Engineer: The target is a PIN domain-containing protein from the DPANN group.

Target sequence: MSEGRYFYDTNAICEILKGNPAYKERSKAGGSTTLFNLAELNYSLKRQGKERADEQTTDYASCLVDVTVADVLEAMSLRVMRRAFSVPDAIGYVVAKRLGLKFLTGDKEFQGMDNVEFVK

Starting minibinder: GLSAKARILLRASTRLRVNLREGIFQPVPYKSARRQSRAALAAVPPGSPDGRAYRRALRRLRRLRPRVRRIWRESGGDDDDD

Predicted structure:
């Protein structure tokens, strides 16, 4: 069933690391993220006092895809219209569409958008 | 030398094996490292330094598959690896 590939936003990675069962099959599909998401992840893990924050973040290095200037320009135009989007989410959404990945998120701001798989 | 991608994938292959022996399984990095190693190998001359690195990383990751499949079955999921 989960034969597609995902773009994992920061929240999705956090939920996967917590072992949330809603993400179990989605984590199996594999996919990509950006360095901006890993920055958010590392910060979030450190705020939570996670002892292995750097190791957990670094283990996701194999998932990284490059972000182009064109991606940034498109993402920021989108963010002007959707001001609740964080910079990493706007970029991730654009990158996901460009790479043919489904944008996986638990953020309600994305619910119902094209090419998004929302998980509560 | 090796490209940054080749270094990342070799390191990922080693880290995933170490993590798995410590009882830590991370399915997203595992799937991504396998997929990226396979795609990268197809995109370079196989005898190049990067090509040999991608082949090594992919081989290491494939050797983990029986254990990964076992973990996945025990958690109730289906694992459909290439």
């Amino acid at each position: 069933m989960s034969e597609g590939r995902y773009f994992y936003d920061t929240n999705a990675i956090c939920e996967i690391l917590k072992g949330n069962p809603a993400y179990k099959e989605r984590s199996k599909a594999g996919g990509s993220t950006t360095l901006f998401n890993l920055a958010e992840l590392n910060y979030s893990l450190k705020r939570q006092g996670k002892e292995r924050a750097d190791e957990q973040t670094t283990d996701y290095a194999s998932c990284l895809v490059d972000v182009t200037v064109a991606d940034v320009l498109e993402a920021m135009s989108l963010r002007v219209m959707r001001r609740a989007f964080s910079v990493p989410d706007a970029i991730g959404y654009v990158v996901a569409k460009r790479l043919g990945l489904k944008f996986l998120t638990g953020d309600k701001e994305f619910q119902g958008m094209d090419n998004v798989e929302f998980v509560k | 030398g090796l490209s940054a991608k080749a270094r990342i994938l070799l390191r990922a292959s080693t880290r995933l094996r170490v993590n798995l022996r410590e009882g830590i399984f991370q399915p997203v990095p595992y799937k991504s490292a396998r997929r990226q190693s396979r795609a990268a190998l197809a995109a370079v001359p196989p005898g190049s330094p990067d090509g040999r690195a991608y082949r090594r990383a992919l081989r290491r990751l494939r050797r983990l598959r029986p254990r990964v499949r076992r973990i996945w079955r025990e958690s109730g999921g289906d694992d459909d690896d290439d």

Analyst: Every structure and binding effect here is predicted computationally, not measured.

Engineer: What does N19H do? Binder Asn19 hydrogen-bonds to target Asp59.

Analyst: It is predicted to diminish binding. His19 keeps that bond and also rests against target Glu55 and Asp59, so the contacts don't explain the loss. The starting design remains the current lead.

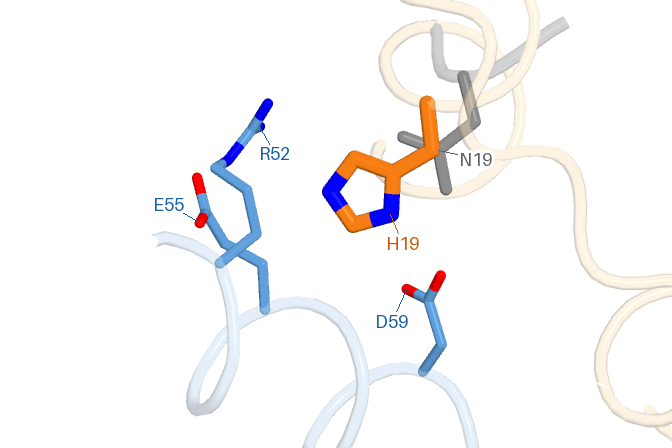
N19H beside target Arg52, Glu55 and Asp59, with the old side chain gray, the new one orange and target residues blue. Only one of the repeated predictions is pictured each time, with dashes for its possible hydrogen bonds; the text counts only contacts that most of the models share.

Engineer: How about S32I with D78E? Binder Ser32 sits against target Cys63, and binder Asp78 hydrogen-bonds to target Lys28 through the backbone.

Analyst: The pair is predicted to destabilize the complex greatly, leaving no reliable binding arrangement. Branched isoleucine may crowd Cys63, but either substitution could be responsible.

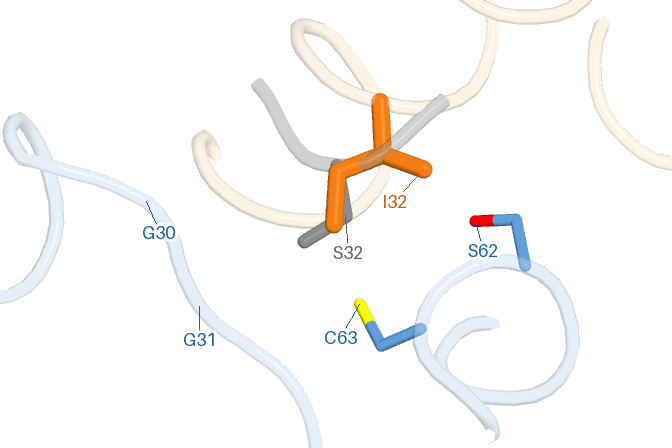
S32I near target Gly30, Gly31, Ser62 and Cys63.

Engineer: And S32Y alone, at that same Cys63 contact?

Analyst: It is predicted to diminish binding sharply, again without a dependable structure. Both larger replacements fare badly, suggesting that binder position 32 has little room.

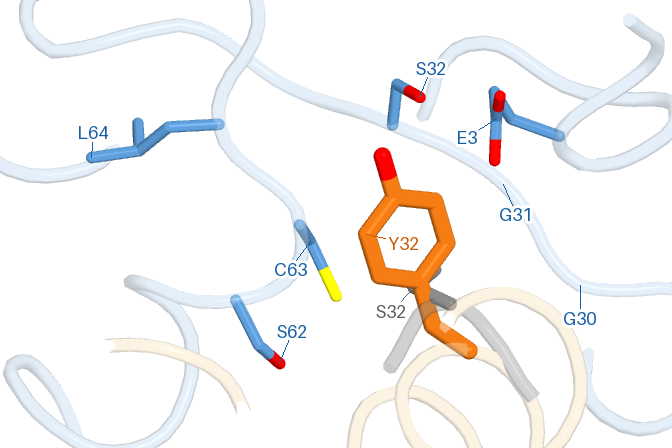
S32Y near target Gly30, Gly31, Ser62 and Cys63.

Engineer: What about R35F? Binder Arg35 lies against target Arg5 and hydrogen-bonds to the backbone of target Ala29.

Analyst: This is predicted to boost binding and becomes the current lead. Phe35 gives up the hydrogen bond but still meets Arg5, probably relieving repulsion between two positive charges. Binder Leu9 also gains contact with target Ser62, and binder Arg15 with target Glu55 and Thr58.

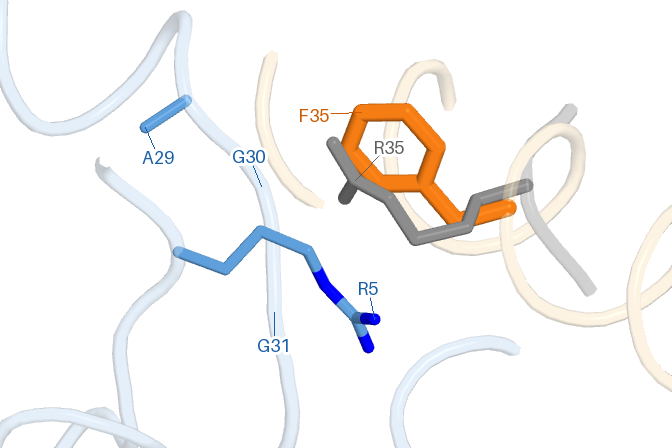
R35F beside target Arg5, Ala29, Gly30 and Gly31.

Engineer: What happens with A33T and G76E? Binder Ala33 grazes target Ser62, and binder Gly76 grazes target Lys24.

Analyst: Together they are predicted to destabilize the complex severely, and its geometry becomes uncertain. Threonine adds bulk and glutamate restricts a flexible loop, but their effects can't be separated.

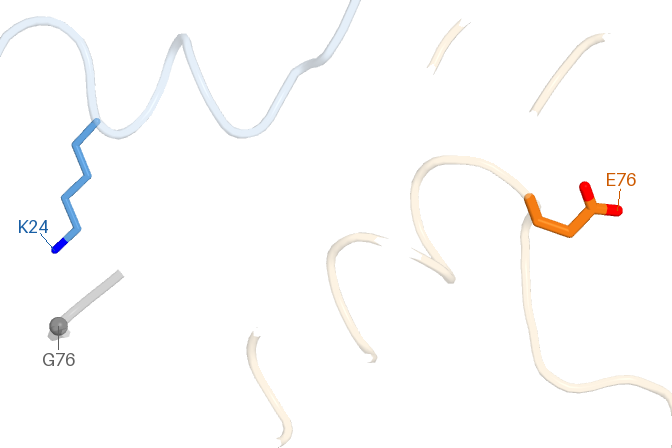
G76E near target Lys24, overlaid on the earlier design's pose.

Engineer: And I8Y with E22I? In the binder's first helix, Ile8 leans on target Ala61, while Glu22 hardly reaches target Arg52.

Analyst: The variant is predicted to diminish binding greatly, with no trustworthy placement. Tyrosine may be too large beside Ala61, or losing a negative charge near Arg52 may matter.

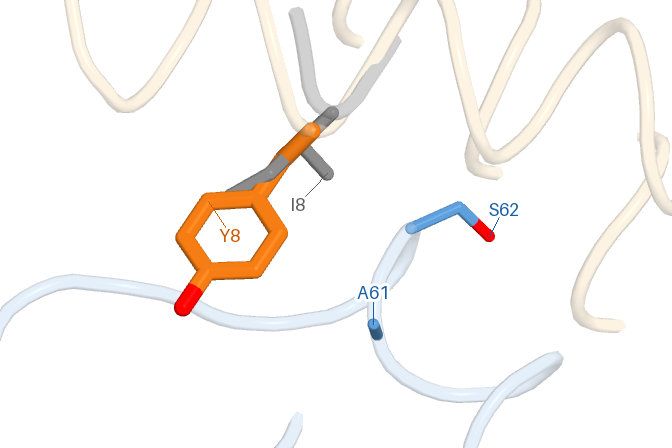
I8Y near target Ala61 and Ser62.

Engineer: What of V28W plus G77L? Binder Val28 nestles against target Tyr8, Ser27 and Tyr60. Binder Gly77 skims target Lys24, Glu25 and Lys28.

Analyst: These are predicted to destabilize the complex strongly, and no clear arrangement emerges. Tryptophan plausibly overfills the valine's site, though replacing the loop glycine could contribute.

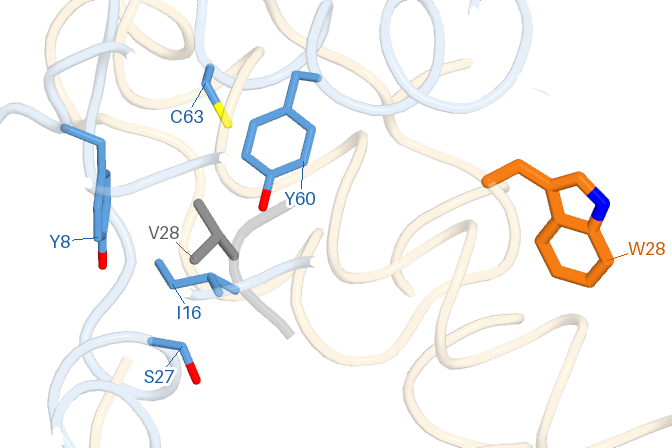
V28W among target Tyr8, Ile16, Ser27, Tyr60 and Cys63, overlaid on the earlier design's pose.

Engineer: How does V28A fare with R15N? Val28 has those same neighbors. Binder Arg15 forms a salt bridge with target Asp59, touches Thr58 and hydrogen-bonds to the Glu55 backbone.

Analyst: The combination is predicted to diminish binding heavily, and the binder has no settled position. Asparagine cannot form the salt bridge and alanine offers less hydrophobic surface, so either might be costly.

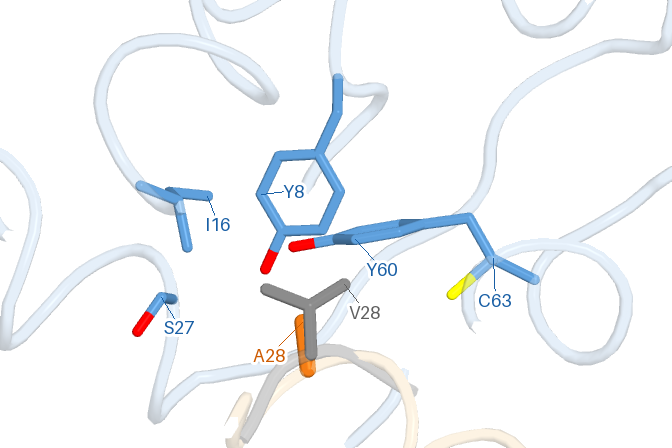
V28A among target Tyr8, Ile16, Ser27, Tyr60 and Cys63.

Engineer: What about Q26K and P29K? Binder Gln26 brushes target Leu17, Asp59 and Tyr60. Binder Pro29 lies on Asp59 and Tyr60, with a backbone hydrogen bond to target Ser62.

Analyst: The two lysines are predicted to destabilize the complex greatly, leaving the docking unresolved. Proline's compact ring may shape the start of the second helix, although this variant doesn't isolate it.

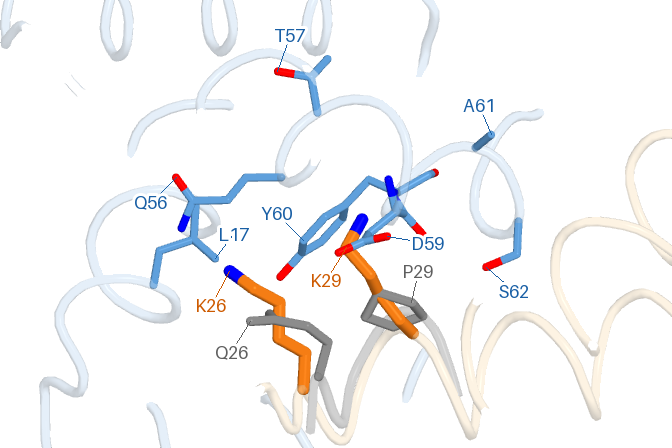
P29K and Q26K near target Leu17, Asp59, Tyr60 and Ser62, overlaid on the earlier design's pose.

Engineer: And A33H with S75D? Binder Ala33 just reaches target Ser62, while binder Ser75 has a backbone hydrogen bond with target Lys24.

Analyst: This too is predicted to diminish binding sharply, without a credible structure. Both variants enlarging Ala33 suffer, hinting at crowding, but each carries another substitution.

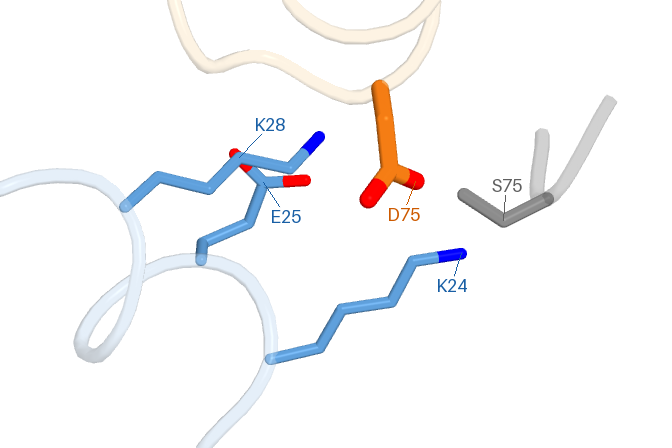
S75D near target Lys24, Glu25 and Lys28, overlaid on the earlier design's pose.

Engineer: What does K31W do? Binder Lys31 rests on target Lys28 and Gly30.

Analyst: It is predicted to destabilize the complex severely, with no reliable contacts to read. A rigid, bulky ring may suit this polar edge poorly.

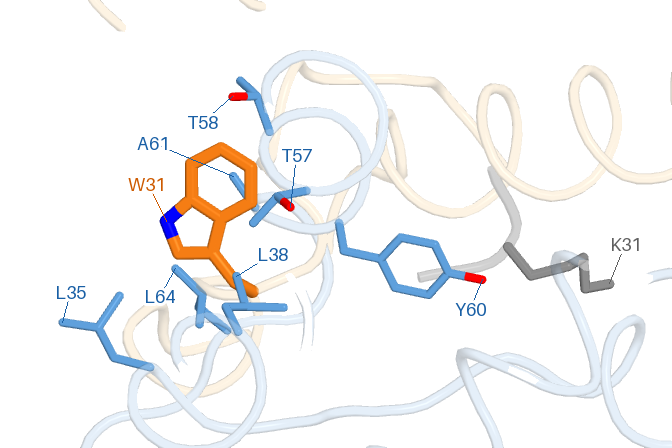
K31W with target Leu35, Leu38, Tyr60 and Leu64, overlaid on the earlier design's pose.

Engineer: And K31R with R34L? Lys31 has those same contacts, and binder Arg34 has no lasting hold on the target.

Analyst: The pair is predicted to stabilize the complex, making it the current lead. Arg31 stays against target Lys28 and hydrogen-bonds to its backbone, while Leu34 makes no persistent contact. Binder Val28 now reaches target Ile16, and binder Arg38 forms a salt bridge with target Glu3. The new bonds may help, though neither substitution can take sole credit.

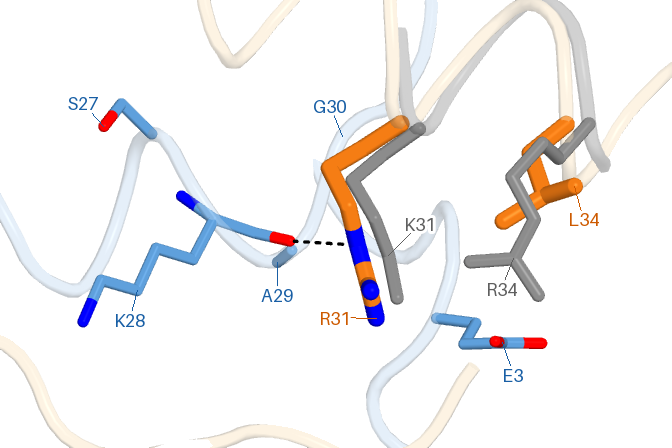
K31R and R34L with target Glu3, Ser27, Lys28 and Gly30.

Engineer: What about R31N with I71V? Binder Arg31 holds target Lys28 as described, and binder Ile71 has no consistent target contact.

Analyst: This variant is predicted to boost binding and takes over as the current lead. Asn31 still touches Lys28 but bonds to the backbone of target Ser27, and Val71 stays off the interface. Binder Phe35 and Gln36 gain contacts with target Gly31, as does binder Ala12 with target Ser62. The shorter polar side chain may let the helix sit closer, though I71V could act indirectly.

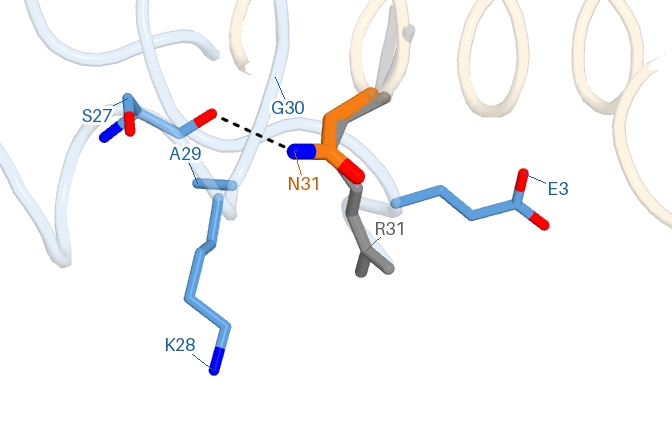
R31N beside target Ser27, Lys28, Ala29 and Gly30.

Engineer: How about V28L with Q36S? Binder Val28 touches target Tyr8, Ile16, Ser27 and Tyr60. Binder Gln36 lies on target Cys63 and hydrogen-bonds to target Ser32 and the backbones of Gly31 and Cys63.

Analyst: They are predicted to diminish binding greatly. Leu28 trades Ser27 for Cys63, and Ser36, apparently too short for those bonds, only grazes target Ser62. Either change could be the cause.

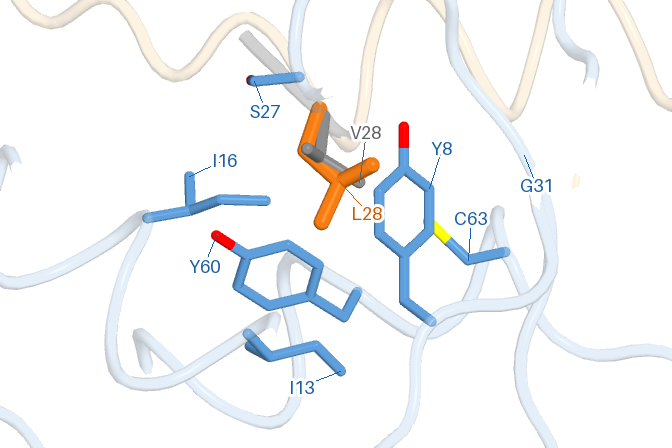
V28L among target Tyr8, Ile16, Ser27, Tyr60 and Cys63.

Engineer: And V28L with N31R? Val28 starts in the same site, with binder Asn31 against target Ser27 and Lys28.

Analyst: This is predicted to destabilize the complex strongly. Arg31 gains a salt bridge with target Glu3, but Leu28 leaves target Ile16 and reaches Gly30 and Cys63. Binder Leu9 and Ala12 lose target Ser62, suggesting that the binder shifts.

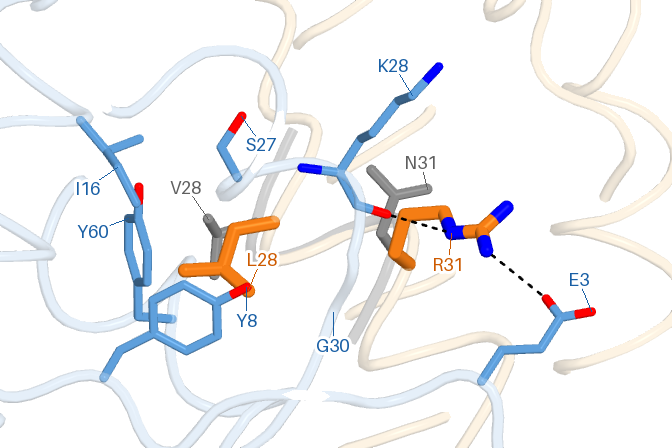
V28L and N31R near target Glu3, Tyr8, Ser27, Lys28 and Tyr60.

Engineer: What does V28L do alone, replacing the valine among target Tyr8, Ile16, Ser27 and Tyr60?

Analyst: By itself it is predicted to diminish binding sharply. Leu28 again swaps Ile16 for Gly30 and Cys63, binder Leu9 and Ala12 lose target Ser62, and binder Asn31 loses its Ser27 bond. One extra carbon and different branching seem to upset the fit, which could account for both preceding losses.

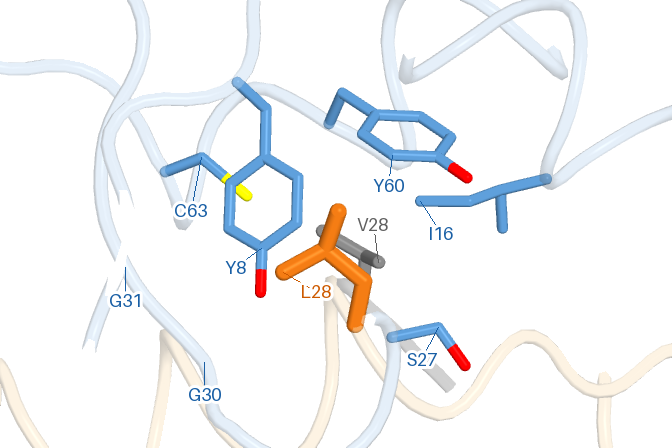
V28L among target Tyr8, Ile16, Ser27, Gly30, Tyr60 and Cys63.

Engineer: Which design comes out best?

Analyst: The current lead, which carries K31N, R34L, R35F and I71V. It is predicted to boost binding greatly over the start, with a confidently modelled interface.

Its sequence: GLSAKARILLRASTRLRVNLREGIFQPVPYNSALFQSRAALAAVPPGSPDGRAYRRALRRLRRLRPRVRRVWRESGGDDDDD

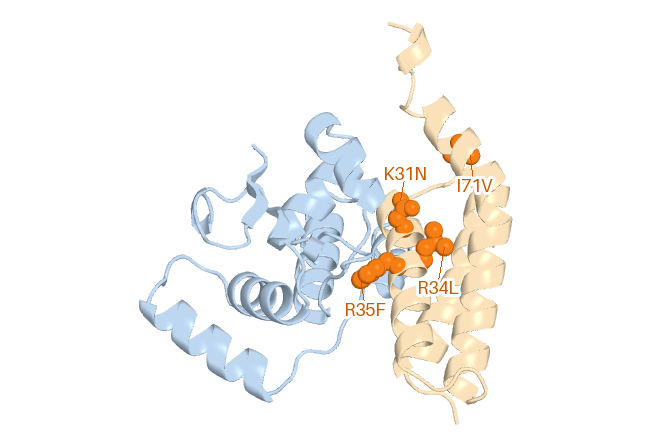
The final complex, with the target pale blue, the binder pale orange and side chains that differ from the start as orange spheres.

Engineer: So what does this target want from a binder?

Analyst: The predictions favor a snug second helix, with compact Val28 against target Tyr8, Ile16, Ser27 and Tyr60, and Pro29 on target Asp59 and Tyr60. Along that helix, they favor polar Asn31 bonding to the target backbone, small Ser32, uncharged Phe35, and Gln36 to reach the target's Gly31, Ser32 and Cys63.

In the binder's first helix, positive Arg15 and polar Asn19 hold target Asp59, while aliphatic Ile8, Leu9 and Ala12 cover target Ala61 and Ser62. Binder Trp72 rests on target Lys24 and Lys28.

The clearest things to avoid in the binder are leucine at 28, large aromatics at 31 or 32, histidine at 19, and arginine at 35 facing target Arg5. Warnings at other positions are less certain because those substitutions come in pairs.